Edits to a nanobody against a Pam3 gp18 domain protein

The target is the cyanophage baseplate Pam3 plug gp18 domain-containing protein from Burkholderiales.

Target sequence: MIVIPVIDANDSLTEVELEGRIYFFQLSWNSEAELWTLSIENAYNEVIVAGIGLVPDTPLLARYRHLAVPPGELAALAPDRRNSISREALPAGQVALVYVESAEIADGTV

Starting nanobody, numbered sequentially: DVQLVESGGGLVQPGGSLRLSCAASGFTFSKYIMGWFRQAPGKEREFIGAISQDGDSTFYAVSVKGRFTISRDNSKNTLYLQMNSLRPEDTAVYYCAAYGVIGSTYRLISYWGQGTLVTVSS

Predicted starting complex, target first:
Amino acid sequence: MIVIPVIDANDSLTEVELEGRIYFFQLSWNSEAELWTLSIENAYNEVIVAGIGLVPDTPLLARYRHLAVPPGELAALAPDRRNSISREALPAGQVALVYVESAEIADGTV
Amino acid sequence: DVQLVESGGGLVQPGGSLRLSCAASGFTFSKYIMGWFRQAPGKEREFIGAISQDGDSTFYAVSVKGRFTISRDNSKNTLYLQMNSLRPEDTAVYYCAAYGVIGSTYRLISYWGQGTLVTVSS
């Protein structure tokens, strides 16, 4: 797994290398929706997908496989009782944004 | 049938050490990312760190980095948390959690333990 770095800012753009390719992760806080969003860009800063809402314990890339997203999966690891990710929780490390590499994805049932 | 059972909590003096264990059963342990969380009295739950399925990659929250070490033994279906240089602010109930991305539909499955109390006090 790879932990995505989070800057304590309302908007940030971070270069990440995932499975041999460079991506840019734009994290943005939407204060009206009270929601962190993620946009992913390729190595040329062209948008692959925009506005993925960060919801705890949800596979964030699963429904975007038709786009050039990283081949693994993103998840926000959070306590069970957390229904949302506050502005402070993500940069404070109370919630971790992790990338599960494609080789780490389990096959079959439980 | 899924169980995560934490043990090893107790009372320790500041500067001391404890090792927590989390025994897993009812699922294929080696397919899951494992993590530790804690909840201090009157506080929200806090993520401490996680370890990859094979144990080769670890992550730590800033508050514990350099003091806490996560390890796992897949042959024993057990997750460990080594806590060193303990401080009063480490007083909390400590929980283990399992996270798996399963199958071609990329289902995220999570399991949680009941917790073990760690008290750091002189």
């Amino acid at each position: 797994m790879i932990v995505i770095p989070v800057i304590d800012a309302n908007d940030s753009l971070t270069e990440v290398e995932l499975e041999g390719r460079i991506y840019f992760f734009q994290l943005s806080w939407n204060s009206e929706a009270e929601l962190w969003t993620l946009s992913i860009e390729n190595a040329y800063n062209e948008v692959i997908v925009a506005g993925i809402g960060l919801v705890p314990d949800t596979p964030l890339l699963a429904r975007y496989r038709h786009l050039a997203v990283p081949p693994g999966e993103l998840a926000a690891l959070a306590p069970d009782r957390r229904n949302s990710i506050s502005r402070e929780a993500l940069p404070a490390g109370q919630v971790a944004l992790v990338y599960v590499e494609s080789a780490e994805i389990a096959d079959g049932t439980v | 049938d899924v169980q995560l059972v934490e043990s090893g909590g107790g009372l320790v003096q500041p500067g001391g050490s404890l090792r927590l264990s989390c025994a897993a059963s009812g699922f294929t342990f080696s397919k899951y990312i494992m993590g530790w969380f804690r909840q201090a009295p009157g506080k929200e739950r806090e993520f401490i760190g996680a370890i990859s399925q094979d144990g080769d990659s670890t992550f730590y929250a800033v508050s514990v980095k350099g003091r806490f070490t996560i390890s796992r033994d897949n042959s024993k279906n057990t997750l460990y948390l080594q806590m060193n240089s303990l401080r009063p602010e480490d007083t909390a109930v400590y929980y283990c959690a399992a996270y798996g991305v399963i199958g071609s539909t990329y289902r995220l499955i999570s399991y949680w333990g009941q917790g073990t109390l760690v008290t750091v006090s002189s």

All structures here are predicted, and the binding outcomes are computed from their interfaces rather than measured.

1. Is T28Y/K31F worth making in the binder? Prediction: Not for binding; little change is expected, so the starting design remains the running best. In CDR1, T28 gives up hydrogen bonds to target V110, and K31 a salt bridge to target D107. Both new rings rest against target V110, perhaps offsetting those losses.

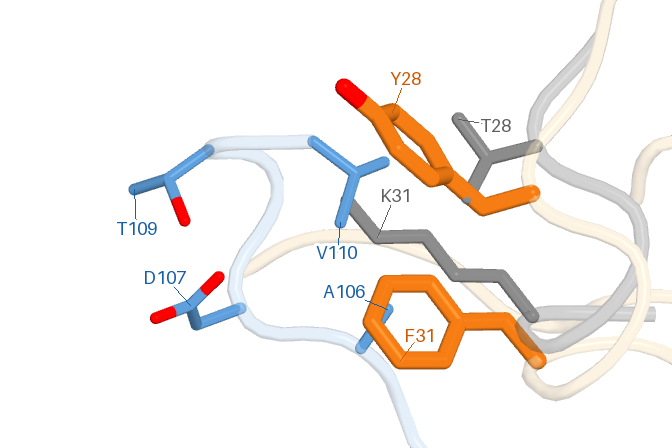
T28Y/K31F near target A106, D107 and V110, with old side chains gray, new ones orange and target residues blue. Throughout, dashed lines are the polar contacts of just the one model drawn; a bond that most other predictions lack is treated as absent in the text.

2. Does Y106K/Y111N tend to improve or spoil binding? Prediction: It tends to spoil it, and the pair is dropped. In CDR3, Y106 lies against target R65 and I105, and Y111 against target V110. Losing these rings may cost packing, but the variant cannot be placed reliably.

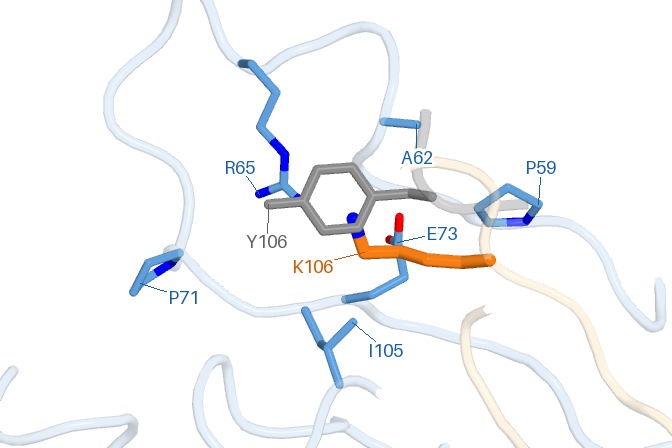
Y106K near target R65, E73 and I105.

3. Is binding gained or reduced with S57D/Y111R? Prediction: Neither, so the running best stands. Binder position 57 only grazes target M1 with either side chain. R111 retains little of the tyrosine's contact with target V110, suggesting that this contact is dispensable.

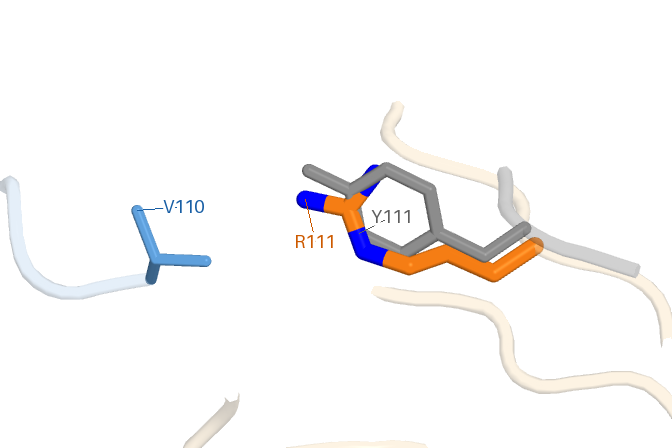
Y111R beside target V110.

4. Does F27D/Y99H strengthen binding? Prediction: No, binding is expected to weaken, and neither edit stays. Binder F27 only brushes target V110, while Y99 in CDR3 sits against target L77. Histidine may cover that leucine less well, or aspartate may unsettle CDR1; the variant's placement is too uncertain to tell.

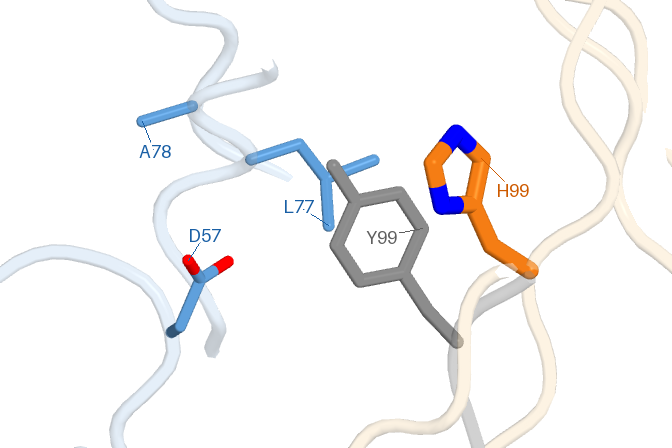
Y99H near target D57, L77 and A78.

5. Is I51P/Y106F worth making? Prediction: Probably not; binding is predicted to fall, and the pair is set aside. Binder I51 hardly meets target M1, but proline could distort its strand. Phenylalanine removes the hydroxyl from binder Y106. Without a dependable model of the complex, either could be responsible.

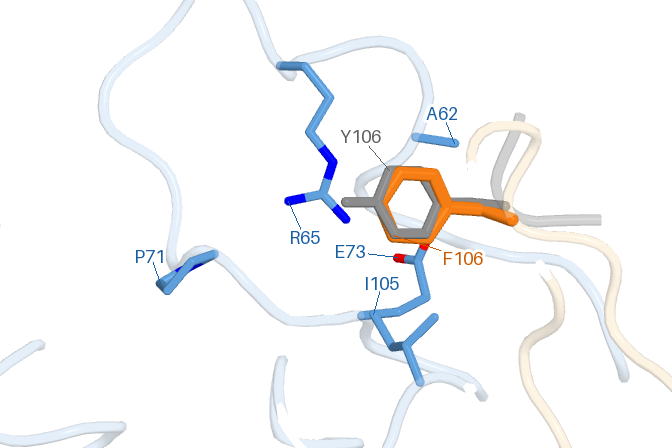
Y106F near target R65, P71 and E73.

6. Would T28K improve or spoil binding? Prediction: It seems to do neither and is not kept. The threonine's hydrogen bonds to target V110 give way to glancing contact with target T109 and V110. As in step 1, these bonds to the target's tail appear to matter little.

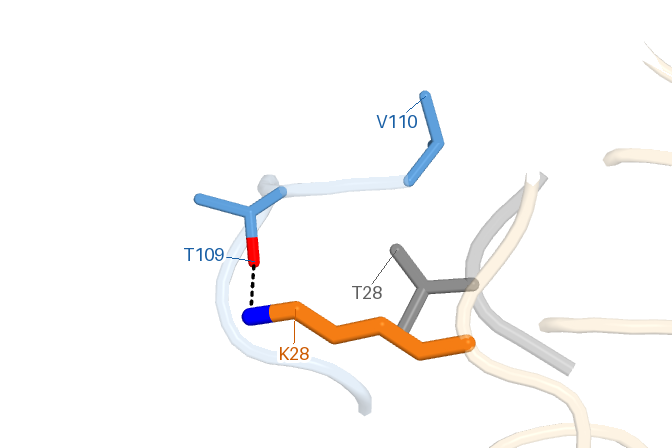
T28K beside target T109 and V110.

7. Is binding gained or reduced with Y32H/Y111F? Prediction: Reduced, so both edits are dropped. Both tyrosines lean on target V110, and the variant has no trustworthy placement. Earlier steps lose each of those contacts without penalty, so the contacts do not explain this result.

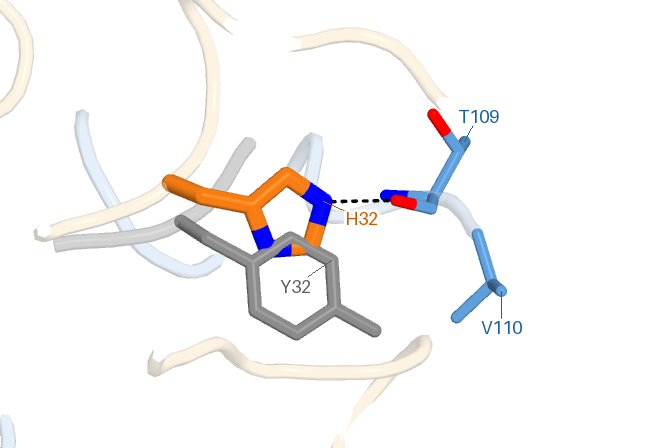
Y32H beside target T109 and V110.

8. Does A50Y/S52I strengthen binding? Prediction: No, weaker binding is expected, and the running best stands. In CDR2, A50 nestles against target M1, while S52 skims target M1 and E104. Larger side chains may crowd the target's N-terminus, though their contacts cannot be modelled with confidence.

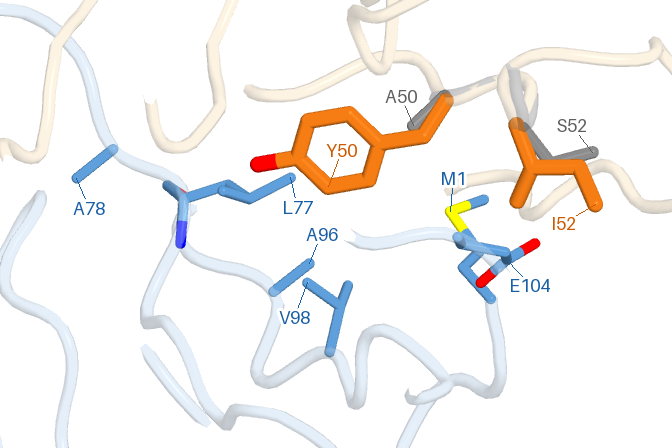
A50Y/S52I laid onto the earlier design's pose, near target M1, L77 and E104.

9. Is D54T/R107T worth making? Prediction: Probably, yes. A gain in binding is predicted, and this becomes the running best. Neither position holds a steady target contact before or after, although binder Y106 newly meets target G72. Replacing two charged residues with threonine may act indirectly through loop shape, and neither edit can be credited alone.

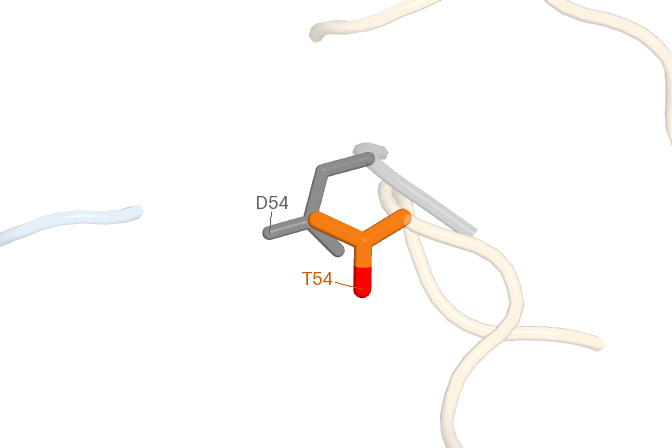
D54T, with no target residue close enough to draw.

10. Does V101I/G103E tend to improve or spoil binding? Prediction: It tends to improve it, and both edits are carried forward. The longer I101 keeps target E73 and V100 and trades target I105 for P59. E103 lies against target A62 and forms a salt bridge with target R65, despite the like charge of target E73 nearby. Both positions lose backbone hydrogen bonds to target A106, while binder R45 and Y99 gain bonds to the backbone of target P79 and A78, respectively. Together, the new contacts plausibly outweigh the old.

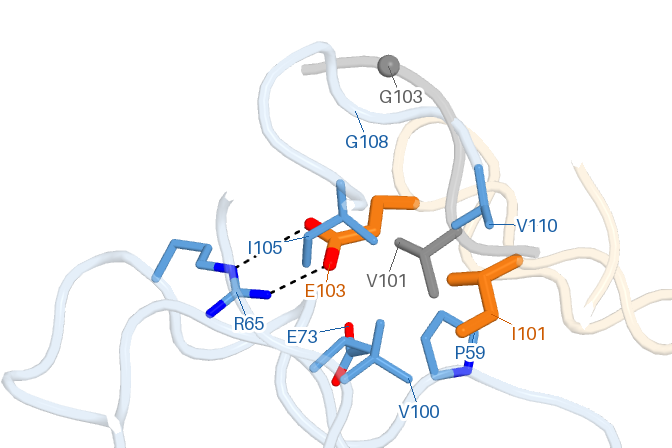
V101I/G103E near target P59, R65, E73 and V100.

11. Is binding gained or reduced with Q53R/Y99H? Prediction: Greatly reduced, so neither edit stays. R53 reaches further than glutamine, hydrogen bonding to the backbone of target A103 and E104. H99 still touches target L77 but loses the bond to target A78. Y99H also features in step 4, making it the likelier cause, though it is never tested alone.

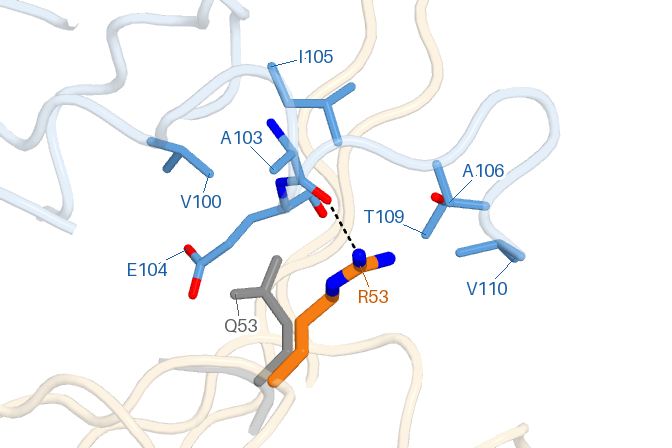
Q53R near target V100, A103 and E104.

12. Does G100R strengthen binding? Prediction: Yes, a large gain is expected, and the edit joins the running best. The glycine has no steady target contact, and arginine merely brushes target G108 and T109. Elsewhere, binder F47, E103 and W112 gain packing against target V3, E73 and A78, respectively. Arginine's own contacts hardly explain the gain; replacing a flexible glycine may steady CDR3.

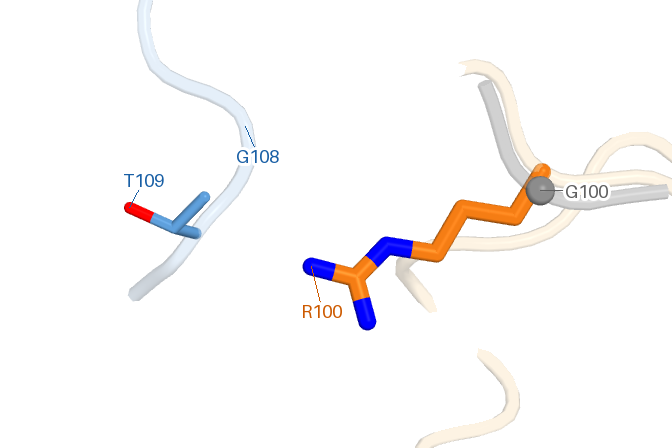
G100R beside target G108 and T109.

13. Is T107Y worth making? Prediction: Probably not; binding is predicted to fall sharply, so T107 stays. Threonine lightly touches target D57, T58 and P59, and tyrosine only the last of these. Neighbouring binder Y106 loses its backbone hydrogen bond to target T58, suggesting that the bulky ring disturbs the loop's fit.

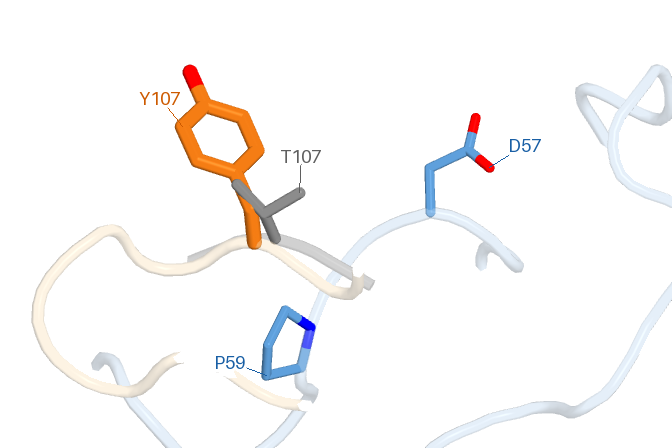
T107Y near target D57 and P59.

14. Would K31Q improve or spoil binding? Prediction: It seems to do neither, and K31 is retained. In the running best, this lysine only skims target G108 and T109, and glutamine makes no lasting contact. The positive charge here appears to contribute little.

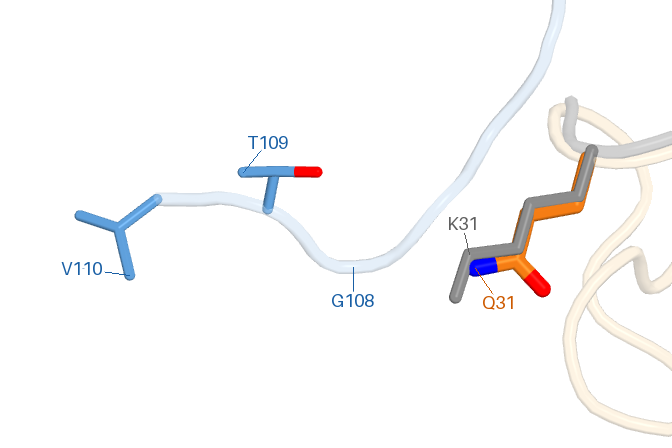
K31Q near target G108, T109 and V110.

15. Is binding gained or reduced with F59M/Y99I? Prediction: Greatly reduced, and the pair is discarded. Flexible M59 spreads across target M1, I2 and V3, where phenylalanine meets only V3. I99 keeps target L77, but its side chain cannot hydrogen bond to target A78. Binder R45 and F47 also lose bonds to the target's backbone. The pattern again implicates the loss of Y99 without isolating it.

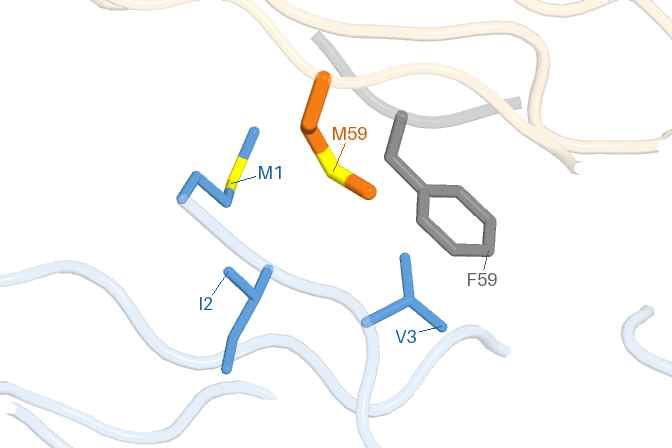
F59M beside target M1, I2 and V3.

16. Does Y106D strengthen binding? Prediction: No, far weaker binding is expected, so Y106 stays. The tyrosine rests on target A62 and R63 and makes a backbone hydrogen bond to target T58. Aspartate loses these contacts and brings a negative charge near target E73, while binder L108 loses its backbone bond to target D57. Lost packing and repulsion probably both contribute.

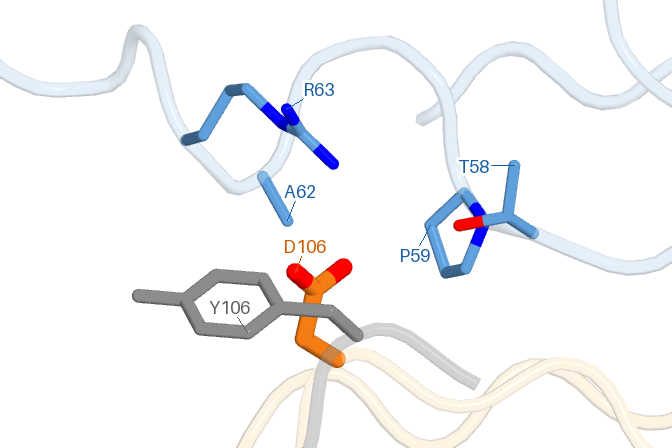
Y106D near target T58, A62 and R63.

17. Is K31N/E103A worth making? Prediction: Probably not; a large drop in binding is predicted, and the running best stands. N31 loses only faint contacts with the target's tail, whereas A103 gives up the salt bridge to target R65 and packing against target A62 and E73. Since K31Q is tolerated in step 14, E103A is the likelier cause.

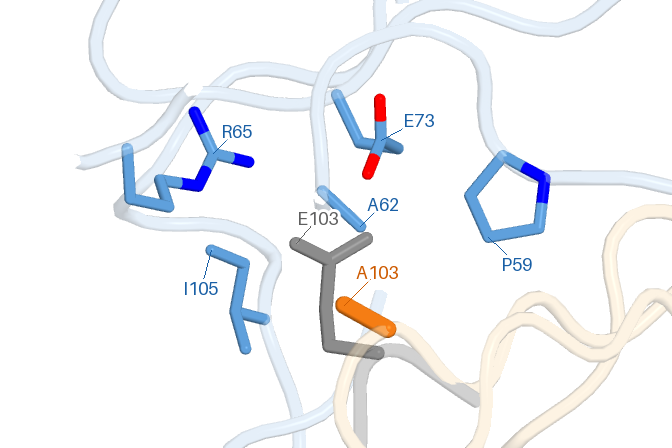
E103A near target A62, R65 and E73.

The overall best design comes from step 12 and carries D54T/G100R/V101I/G103E/R107T. It is predicted to bind far better than the starting design, with a confidently modelled interface.

Final sequence: DVQLVESGGGLVQPGGSLRLSCAASGFTFSKYIMGWFRQAPGKEREFIGAISQTGDSTFYAVSVKGRFTISRDNSKNTLYLQMNSLRPEDTAVYYCAAYRIIESTYTLISYWGQGTLVTVSS

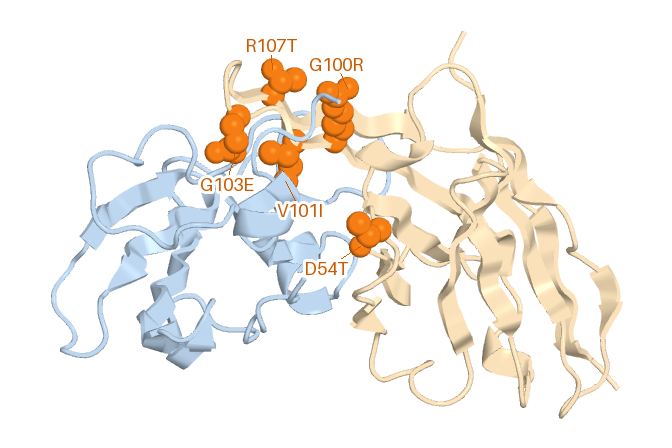
The final complex, with the target pale blue, the binder pale orange and side chains that differ from the start as orange spheres.

The predictions favor a binder anchored through CDR3. They prefer arginine to glycine at 100 and, as a pair, isoleucine at 101 against target P59 and V100 with glutamate at 103 facing target R65. Tyrosine suits position 99, where it both covers target L77 and bonds to target A78, and position 106, against target A62 and R63. Threonines at 54 and 107 are favored together, despite little direct contact.

Further contacts come from binder L108 on target D57, T58 and A75, framework F37, R45 and W112 around target P79, and binder F47 on target V3 and A96, though no edit tests these positions.

The predictions argue against aspartate at binder position 106 and a bulky ring at 107. Less certainly, because the edits come in pairs, they discourage replacing binder Y32, Y99 or E103, enlarging positions 50 and 52, or placing proline at 51. Edits at binder positions 28, 31 and 111, near the target's tail, bring no predicted gain.